The target is a putative GCN5-related N-acetyltransferase from Flavobacteriales: MTIIPKKFSKLDIPIRVAWINDERINKSMSFSLPASIEATEAWFVNNIGNTKRADFSFFNEFGELIAMGGFTNINQQSQNAEFYIMVNPNMQGKGIGKQVSIWLFNYGFSVVKLNKIYLYTDDDNIKAYNIYEKAGFVLEGTLRQHHFRKNTWTNKRFYGLLRAEWNTKHWKKNIYNEV

The starting nanobody, numbered sequentially and not by an antibody scheme: QVQLVESGGALVQPGGSLRLSCAASGFSISSYVMRWYRQAPGKEREWVAAIGYDGDVTTYEDSVKGRFTISRDDARNTVYLQMNSLKPEDTAVYYCAAVDPLKVSGDDPEKDVDHWGQGTQVTVSS

Co-folded model of the target and the binder:
């Protein structure tokens, strides 16, 4: 499928707010809820010129927004950053997450010049961490009772992917054949 | 009342140019993905071009790429299709379409269209 990356723009804010408030998105991500347009506009303004983030919107050939994603906490000295992705909640199960993630990893290692990309996922999110392990991410630790939601404490897994590992991993080819 | 009204369709000679306009009323196009479709006699309606709500994402069907340009003017609530180097196979009724990006399913792009225009006839003949 065609993916067209663009830098996140002010015009994406209503859709971003709607996605963050959608349970299909926020169940697997740590957001302050409910998201508001006003707060997100303030966040956008505060991020103008911010080199510690790179935020993208991804479109298909029909002009539909299919995903948002990027890097947070870009540390230029240590050359690492946190990865995030949101797939259009109405377009799940279409391989969008994989295609967009591959583009972002290539961007992170080749354009941002990262040495390491990292992420967190809930310990009970077996589907998510299996996907990242298949992509070559290495479990580096379990953060005990790191997230409070729905009146309970949950563990989080911390995963890392190094540039050298990405250059040698099979993620960009034949990964569907091994799942 | 929500409405899309196309205009600018005409009879032109091969190699000629036309500019189609699509004026919206009853809603703002500023948050919508806008598309052009066309339907030749006896054929199914086909997608021609799309423009994202920010105006920077533009895409075209292969047979019109390089000849047609989609644009939008959100202040005038209007979308345009500049058609150059027209060919007889471009003869069709051209439809403007508006798509709410929050409601798309991703299965059938044409079924995701919220609002259709009534169409404007373009005829390219010698």
């Amino acid at each position: 499928m065609t993916i067209i990356p663009k830098k996140f723009s002010k015009l994406d804010i209503p859709i971003r707010v709607a996605w963050i408030n959608d349970e299909r998105i926020n169940k697997s991500m740590s957001f302050s809820l409910p998201a508001s347009i006003e707060a997100t506009e303030a966040w956008f303004v505060n991020n103008i010129g911010n080199t510690k983030r790179a935020d993208f919107s991804f479109f298909n050939e029909f002009g539909e927004l299919i995903a948002m994603g990027g890097f947070t906490n870009i540390n230029q000295q240590s050359q690492n950053a946190e990865f995030y992705i949101m797939v259009n909640p109405n377009m799940q199960g279409k391989g969008i997450g994989k295609q967009v993630s591959i583009w972002l990893f290539n961007y992170g290692f080749s354009v941002v010049k990262l040495n390491k990309i990292y992420l967190y996922t809930d310990d009970d999110n077996i589907k998510a961490y299996n996907i990242y392990e298949k992509a070559g991410f290495v479990l580096e630790g379990t953060l005990r009772q790191h997230h409070f939601r729905k009146n309970t404490w949950t563990n989080k897994r911390f995963y890392g992917l190094l540039r050298a590992e990405w250059n040698t991993k099979h993620w960009k080819k034949n990964i569907y054949n091994e799942v | 009342q929500v409405q899309l009204v196309e205009s600018g369709g005409a009879l032109v000679q091969p190699g000629g140019s036309l500019r189609l306009s699509c004026a919206a009323s009853g809603f703002s196009i500023s948050s919508y993905v806008m598309r052009w479709y066309r339907q030749a006699p006896g054929k199914e309606r086909e997608w021609v071009a799309a423009i994202g709500y920010d105006g920077d994402v533009t895409t075209y069907e292969d047979s019109v790429k390089g000849r047609f340009t989609i644009s939008r003017d959100d202040a005038r609530n209007t979308v345009y299709l500049q058609m150059n180097s027209l060919k007889p196979e471009d003869t069709a009724v051209y439809y403007c379409a508006a798509v709410d990006p929050l409601k798309v399913s991703g299965d059938d792009p044409e079924k995701d269209v919220d609002h259709w225009g009534q169409g404007t006839q373009v005829t390219v003949s010698s």

All structures and binding effects here are computed, not measured.

The first mutant combines Val33Tyr in CDR1 with Tyr53Ala in CDR2, and the pair reduces predicted affinity relative to the starting design. Val33 sits against the target's Gly63, while Tyr53 covers target Leu11, Asp12, Ile15 and Phe59 and hydrogen bonds to Asp12. The mutant cannot be placed reliably, so its contacts are unknown. Crowding at 33 and a missing aromatic ring at 53 are both plausible costs.

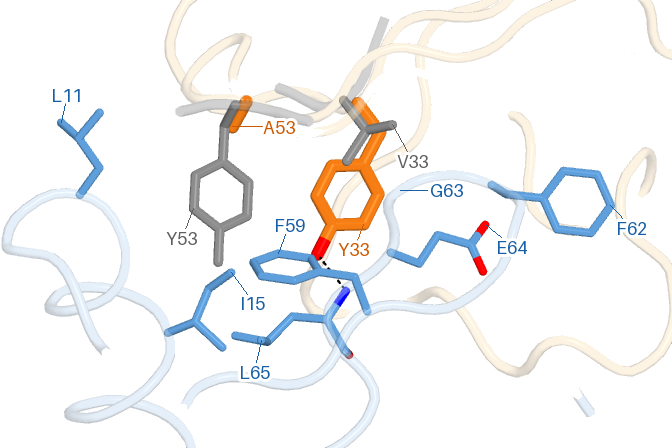
Val33Tyr and Tyr53Ala, with old side chains gray, new ones orange and target residues, including Leu11, Ile15, Phe59 and Gly63, blue. Each close-up shows one of several predicted models, with close polar atoms joined by dashes; the description keeps to bonds found in a majority of the models.

Introducing Ser105Val and Gly106Trp into CDR3 lowers the modelled affinity. Both original residues only graze the target near its Met91 and Lys94, and no dependable binding geometry emerges for their replacements. A branched side chain followed by an indole may be too much for this stretch of loop.

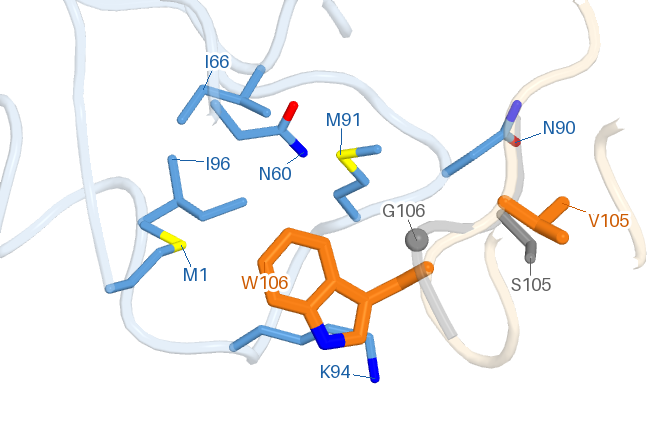
Ser105Val and Gly106Trp with target Asn90, Met91 and Lys94.

Binding-wise, the Val33Glu plus Tyr53Phe mutant is predicted to be impaired. Phenylalanine keeps the ring but lacks the hydroxyl for hydrogen bonding to target Asp12, and glutamate brings a negative charge toward the acidic target loop around Gly63. Either could hurt, but the modelled complex is too uncertain to tell.

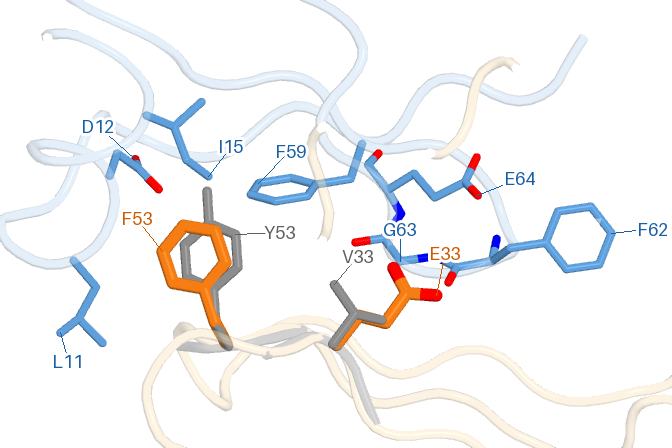
Val33Glu and Tyr53Phe laid onto the starting pose, with target Asp12, Phe59, Gly63 and Glu64.

For computed binding, the CDR3 edits Val99Ala and Val104Ser are harmful. Val99 has no lasting contact with the target, whereas Val104 rests on target Glu64 and Met91 and hydrogen bonds through its backbone to Asn90. The mutant finds no convincing placement. Shrinking both valines may remove interface packing along with internal support for the loop.

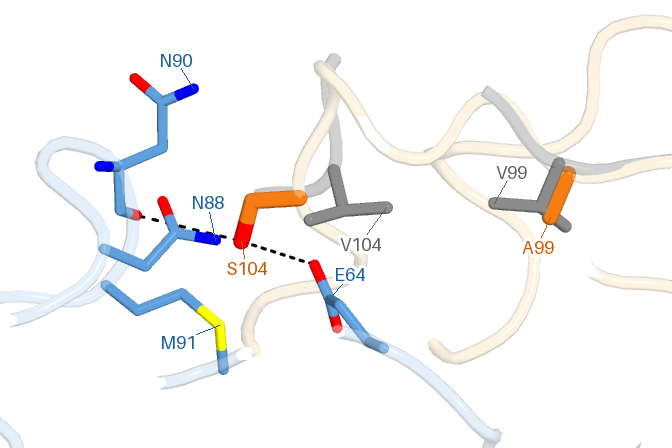
Val99Ala and Val104Ser with target Glu64, Asn90 and Met91.

When introduced into the starting design, Val57Ile in CDR2 and Asp107Thr in CDR3 greatly improve predicted binding. Ile57 keeps valine's contacts with the target strand residues Lys6 and Phe59 and also reaches Ile4. Thr107 gives up aspartate's salt bridge to target Lys94 and makes no steady contact, but the binder's Gly106 backbone now hydrogen bonds to that lysine. The binder's Val104 also loses target Met91. Extra packing or a resettled CDR3 could explain the gain, and both edits go forward in the new incumbent.

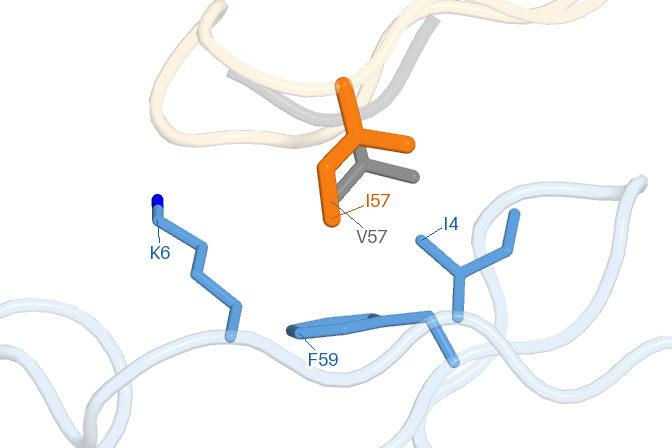
Val57Ile with target Ile4, Lys6 and Phe59.

Binding after Tyr53Phe and Val104Leu is predicted to be much weaker than the incumbent's. Tyr53 pairs hydrophobic packing with its hydrogen bond to target Asp12, and Val104 lies on target Glu64 with its backbone bonded to Asn90. Neither replacement can be located with confidence. This is another loss involving the tyrosine's hydroxyl, although the longer leucine could equally be responsible.

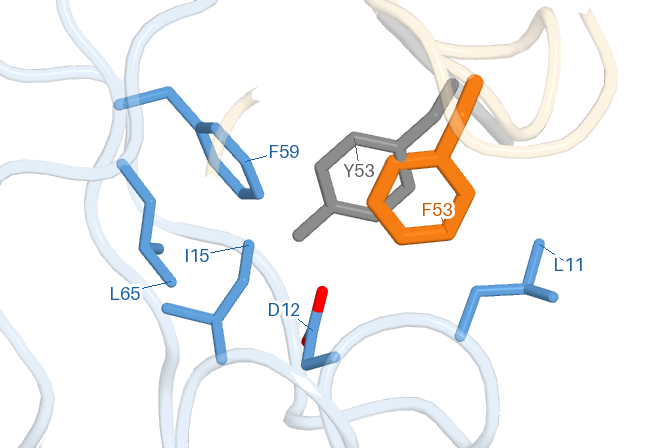
Tyr53Phe laid onto the incumbent's pose, with target Leu11, Asp12, Ile15 and Phe59.

The CDR2 substitutions Tyr53Lys and Ile57Leu sharply reduce predicted affinity. The original residues both touch target Phe59, with Tyr53 extending to the target helix and Ile57 to its Ile4 and Lys6. Lysine could in principle pair with target Asp12, but no trustworthy complex supports that. It is probably a poor substitute for a ring on this largely hydrophobic patch, and leucine changes the neighbouring shape as well.

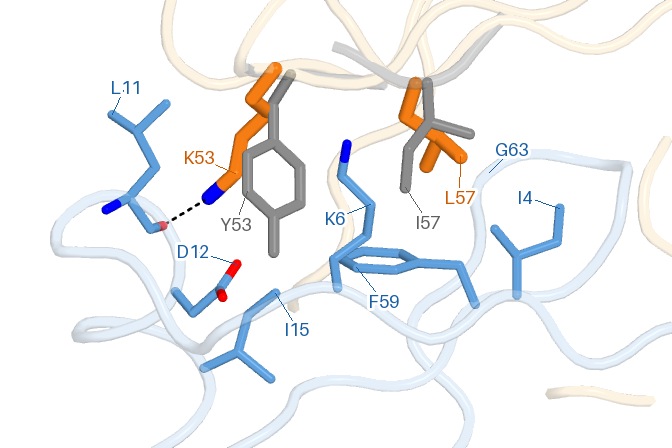
Tyr53Lys and Ile57Leu with target Ile4, Lys6, Asp12 and Phe59.

Introducing Ile57Val and Ser105Thr lowers the expected affinity a great deal. Ile57 lies across target Ile4, Lys6 and Phe59, and Ser105 just brushes target Asn90. One edit removes a methyl group and the other adds one, yet the mutant has no well-defined binding mode. The contacts do not explain so large a drop.

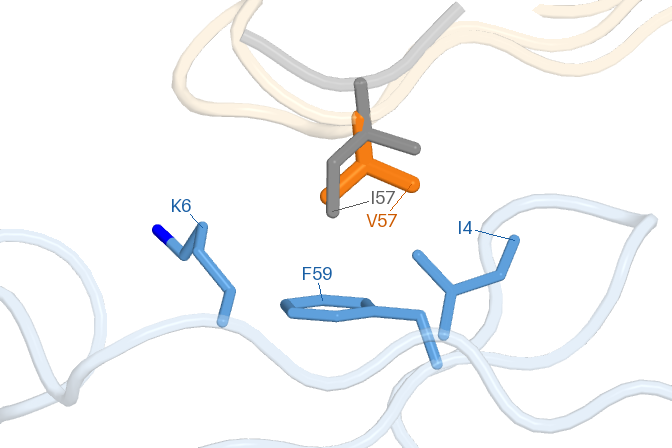
Ile57Val with target Ile4, Lys6 and Phe59.

The mutant carrying Ile29Phe in CDR1 and Ser105Ile is strongly impaired in modelled binding. Position 29 makes no steady target contact before or after, and Ile105 only skims target Asn90 and Met91, much as serine skims Asn90. The binder's Asp54 gains packing on target Lys6, but its Gly106 loses the hydrogen bond to target Lys94. That suggests a disturbed CDR3, though the phenylalanine could also be altering CDR1 from within.

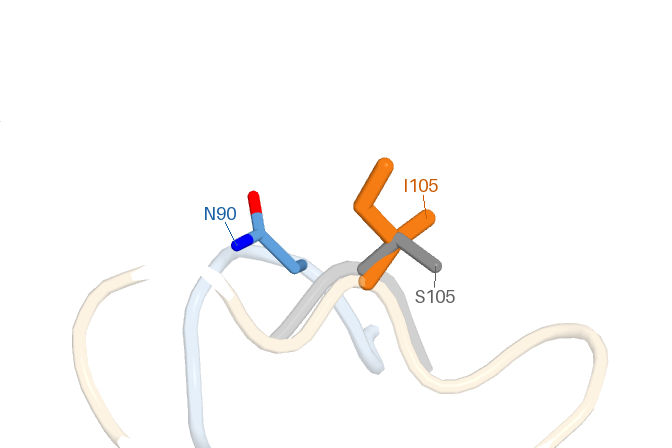
Ser105Ile with target Asn90.

For predicted binding, Arg35Trp in CDR1 and Pro101Trp in CDR3 are very harmful. Arg35 hydrogen bonds to the backbone of target Phe62 and forms a salt bridge with Glu64, while Pro101 leans on target Ile15. Where the tryptophans would sit is unresolved. An indole cannot replace that salt bridge, and exchanging a compact, rigid proline for so much bulk may add to the damage.

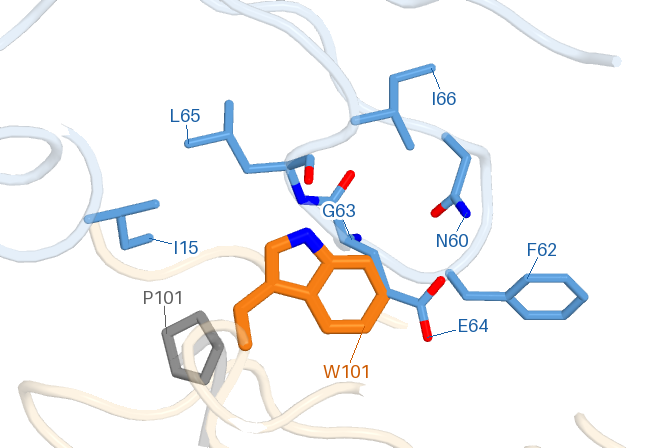
Pro101Trp laid onto the incumbent's pose, with target Ile15, Phe62, Gly63 and Glu64.

Made together, Asp54Asn in CDR2 and Leu102Phe in CDR3 severely impair computed binding. In the incumbent, Asp54 forms a salt bridge with target Lys6 and touches Leu11, and Leu102 contacts Ile15 on the target helix. With no reliable structure for the mutant, the lost charge and the larger ring both remain suspects.

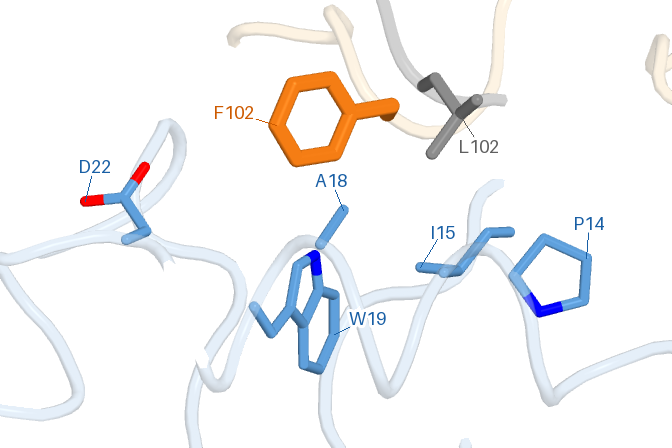
Leu102Phe with target Pro14, Ile15 and Ala18.

Binding after Val104Thr and Gly106Phe is expected to be far weaker. Val104 contacts target Glu64, and the backbones of binder residues 104 and 106 hydrogen bond to target Asn90 and Lys94 respectively. The new contacts cannot be read with any certainty. Glycine allows backbone angles that other residues resist, so phenylalanine may distort the turn, while threonine makes a nonpolar contact partly polar.

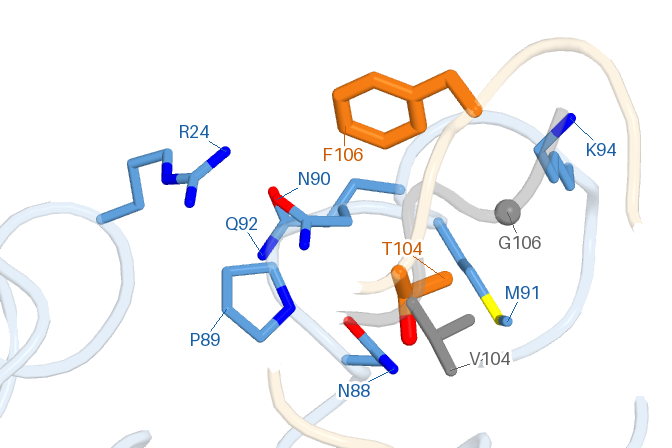
Val104Thr and Gly106Phe laid onto the incumbent's pose, with target Asn90, Met91 and Lys94.

The Ile57Val and Asp112Asn substitutions greatly enhance predicted affinity. Asp112, in CDR3, holds a negative charge close to target Glu64, and the similarly sized but neutral asparagine hydrogen bonds to it instead. The binder's Gly106 also gains a backbone-to-backbone hydrogen bond with target Asn90. Val57 still touches target Ile4 and Lys6 but leaves Phe59. Since Ile57Val also appears in a much poorer mutant, relief of charge repulsion is the likelier cause, although Asp112Asn is not tested alone. This mutant becomes the incumbent.

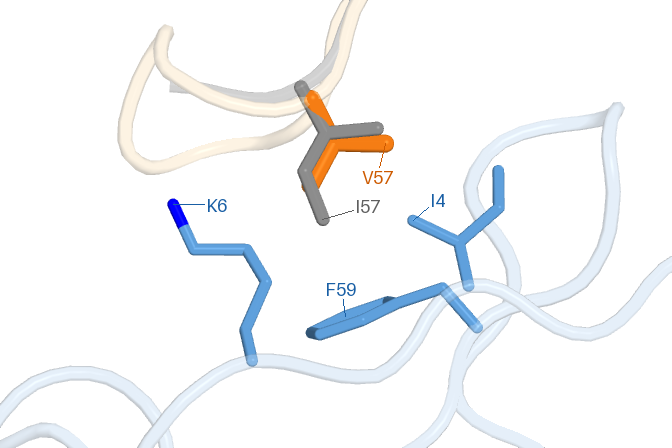
Ile57Val alongside target Ile4, Lys6 and Phe59.

Introducing Val33Ile and Thr58Ile raises the modelled affinity. Ile33 keeps the contact with target Gly63 and extends to Glu64, so a small aliphatic addition seems to fit where the tyrosine and glutamate tried earlier may not. Position 58, in CDR2, has no stable target contact with either side chain, but its neighbour Val57 regains target Phe59. The benefit could be direct, indirect or both, and the two edits join the incumbent.

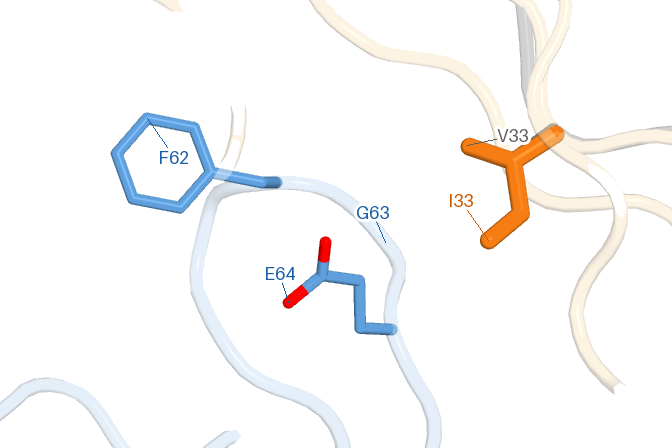
Val33Ile with target Phe62, Gly63 and Glu64.

Binding-wise, the Asp56Ser plus Ser105Asn mutant is essentially unchanged in the predictions. In CDR2, Ser56 trades aspartate's salt bridge with target Lys6 for a backbone hydrogen bond, and the binder's Asp54 loses its bridge to that lysine too. Asn105 settles against target Asn90, which serine only grazes. At target Lys94, the binder gains packing from Thr107 but loses the hydrogen bond from Gly106. The changes appear to cancel, and the incumbent stays.

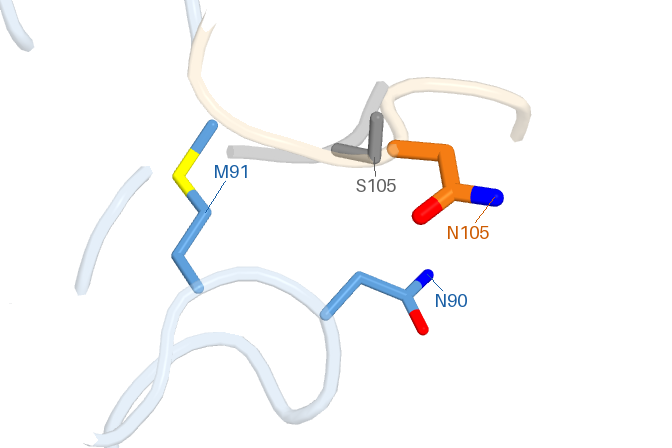
Ser105Asn with target Asn90 and Met91.

For computed binding, Asp100Asn and Ser105Thr in CDR3 are largely inconsequential. Neither residue at 100 holds a target contact, and Thr105 remains marginal, just reaching target Asn90. Binder residues Leu102 and Thr107 pick up target Pro14 and Lys94 respectively, which may offset Val104 leaving target Met91 and Gly106 losing both hydrogen bonds. Threonine at 105 is evidently tolerable in this setting, but neither edit is kept.

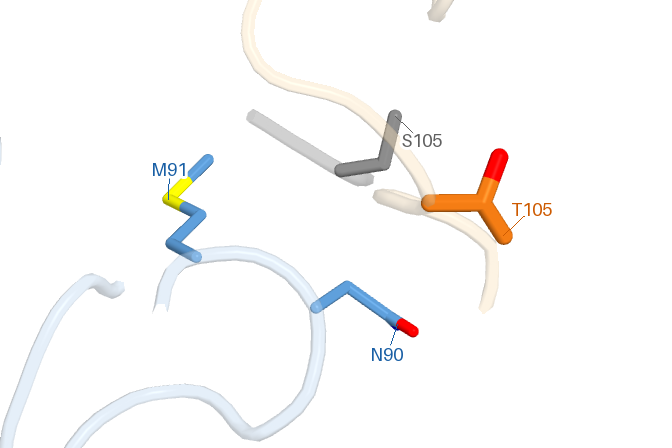
Ser105Thr with target Asn90 and Met91.

When introduced into the incumbent, Pro101Phe and Gly106Arg greatly impair predicted binding. Phe101 meets target Ile15 as proline does, but Arg106 hardly reaches target Met91 and lacks glycine's backbone bonds to Asn90 and Lys94. The binder also loses the Asp54 bridge to target Lys6 and the Val104 contact with target Met91, despite new contacts from its Asp56, Leu102 and Ser105. The previous mutant sheds the same glycine bonds at little cost, so replacing two residues that shape the loop may be the larger problem.

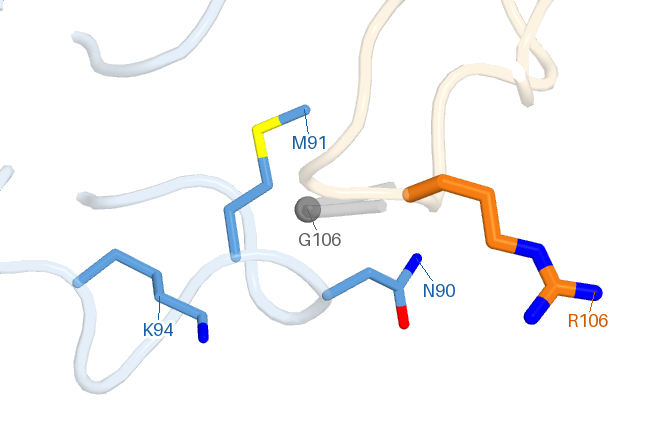
Gly106Arg with target Asn90, Met91 and Lys94.

The best design overall carries Val33Ile, Thr58Ile, Asp107Thr and Asp112Asn, with position 57 back at valine. It has a confidently modelled interface and is predicted to bind far better than the start.

Its sequence: QVQLVESGGALVQPGGSLRLSCAASGFSISSYIMRWYRQAPGKEREWVAAIGYDGDVITYEDSVKGRFTISRDDARNTVYLQMNSLKPEDTAVYYCAAVDPLKVSGTDPEKNVDHWGQGTQVTVSS

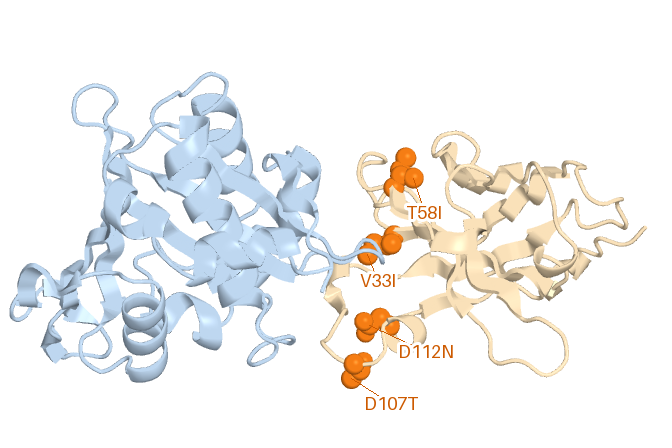
The final complex, with the target pale blue, the binder pale orange and side chains that differ from the start as orange spheres.

Against this target, the predictions favor a binder that surrounds the loop from Glu61 to Glu64 without bringing negative charge to it. Binder residues Trp47, Ala50 and Pro109 pack around target Phe62, Thr59 hydrogen bonds to the loop's backbone, and a modest aliphatic residue at 33 covers target Gly63. Target Glu64 is best met by a cation and a neutral hydrogen bond donor, here Arg35 and Asn112.

On the target's helix and strands, the favored binder keeps tyrosine at 53 for both ring and hydroxyl, Pro101 and Leu102 against target Ile15, and valine or isoleucine at 57. Its Asp54 and Asp56 pair with target Lys6, though those bridges appear exchangeable for other contacts. Near target Asn90 to Lys94, the models prefer valine at 104 and glycine at 106, and can tolerate a small polar residue at 105. They argue against bulky replacements in CDR3, swapping out Tyr53 or Arg35, and placing an acid beside target Glu64. Because every mutant changes two residues, each of these single-position preferences remains an inference.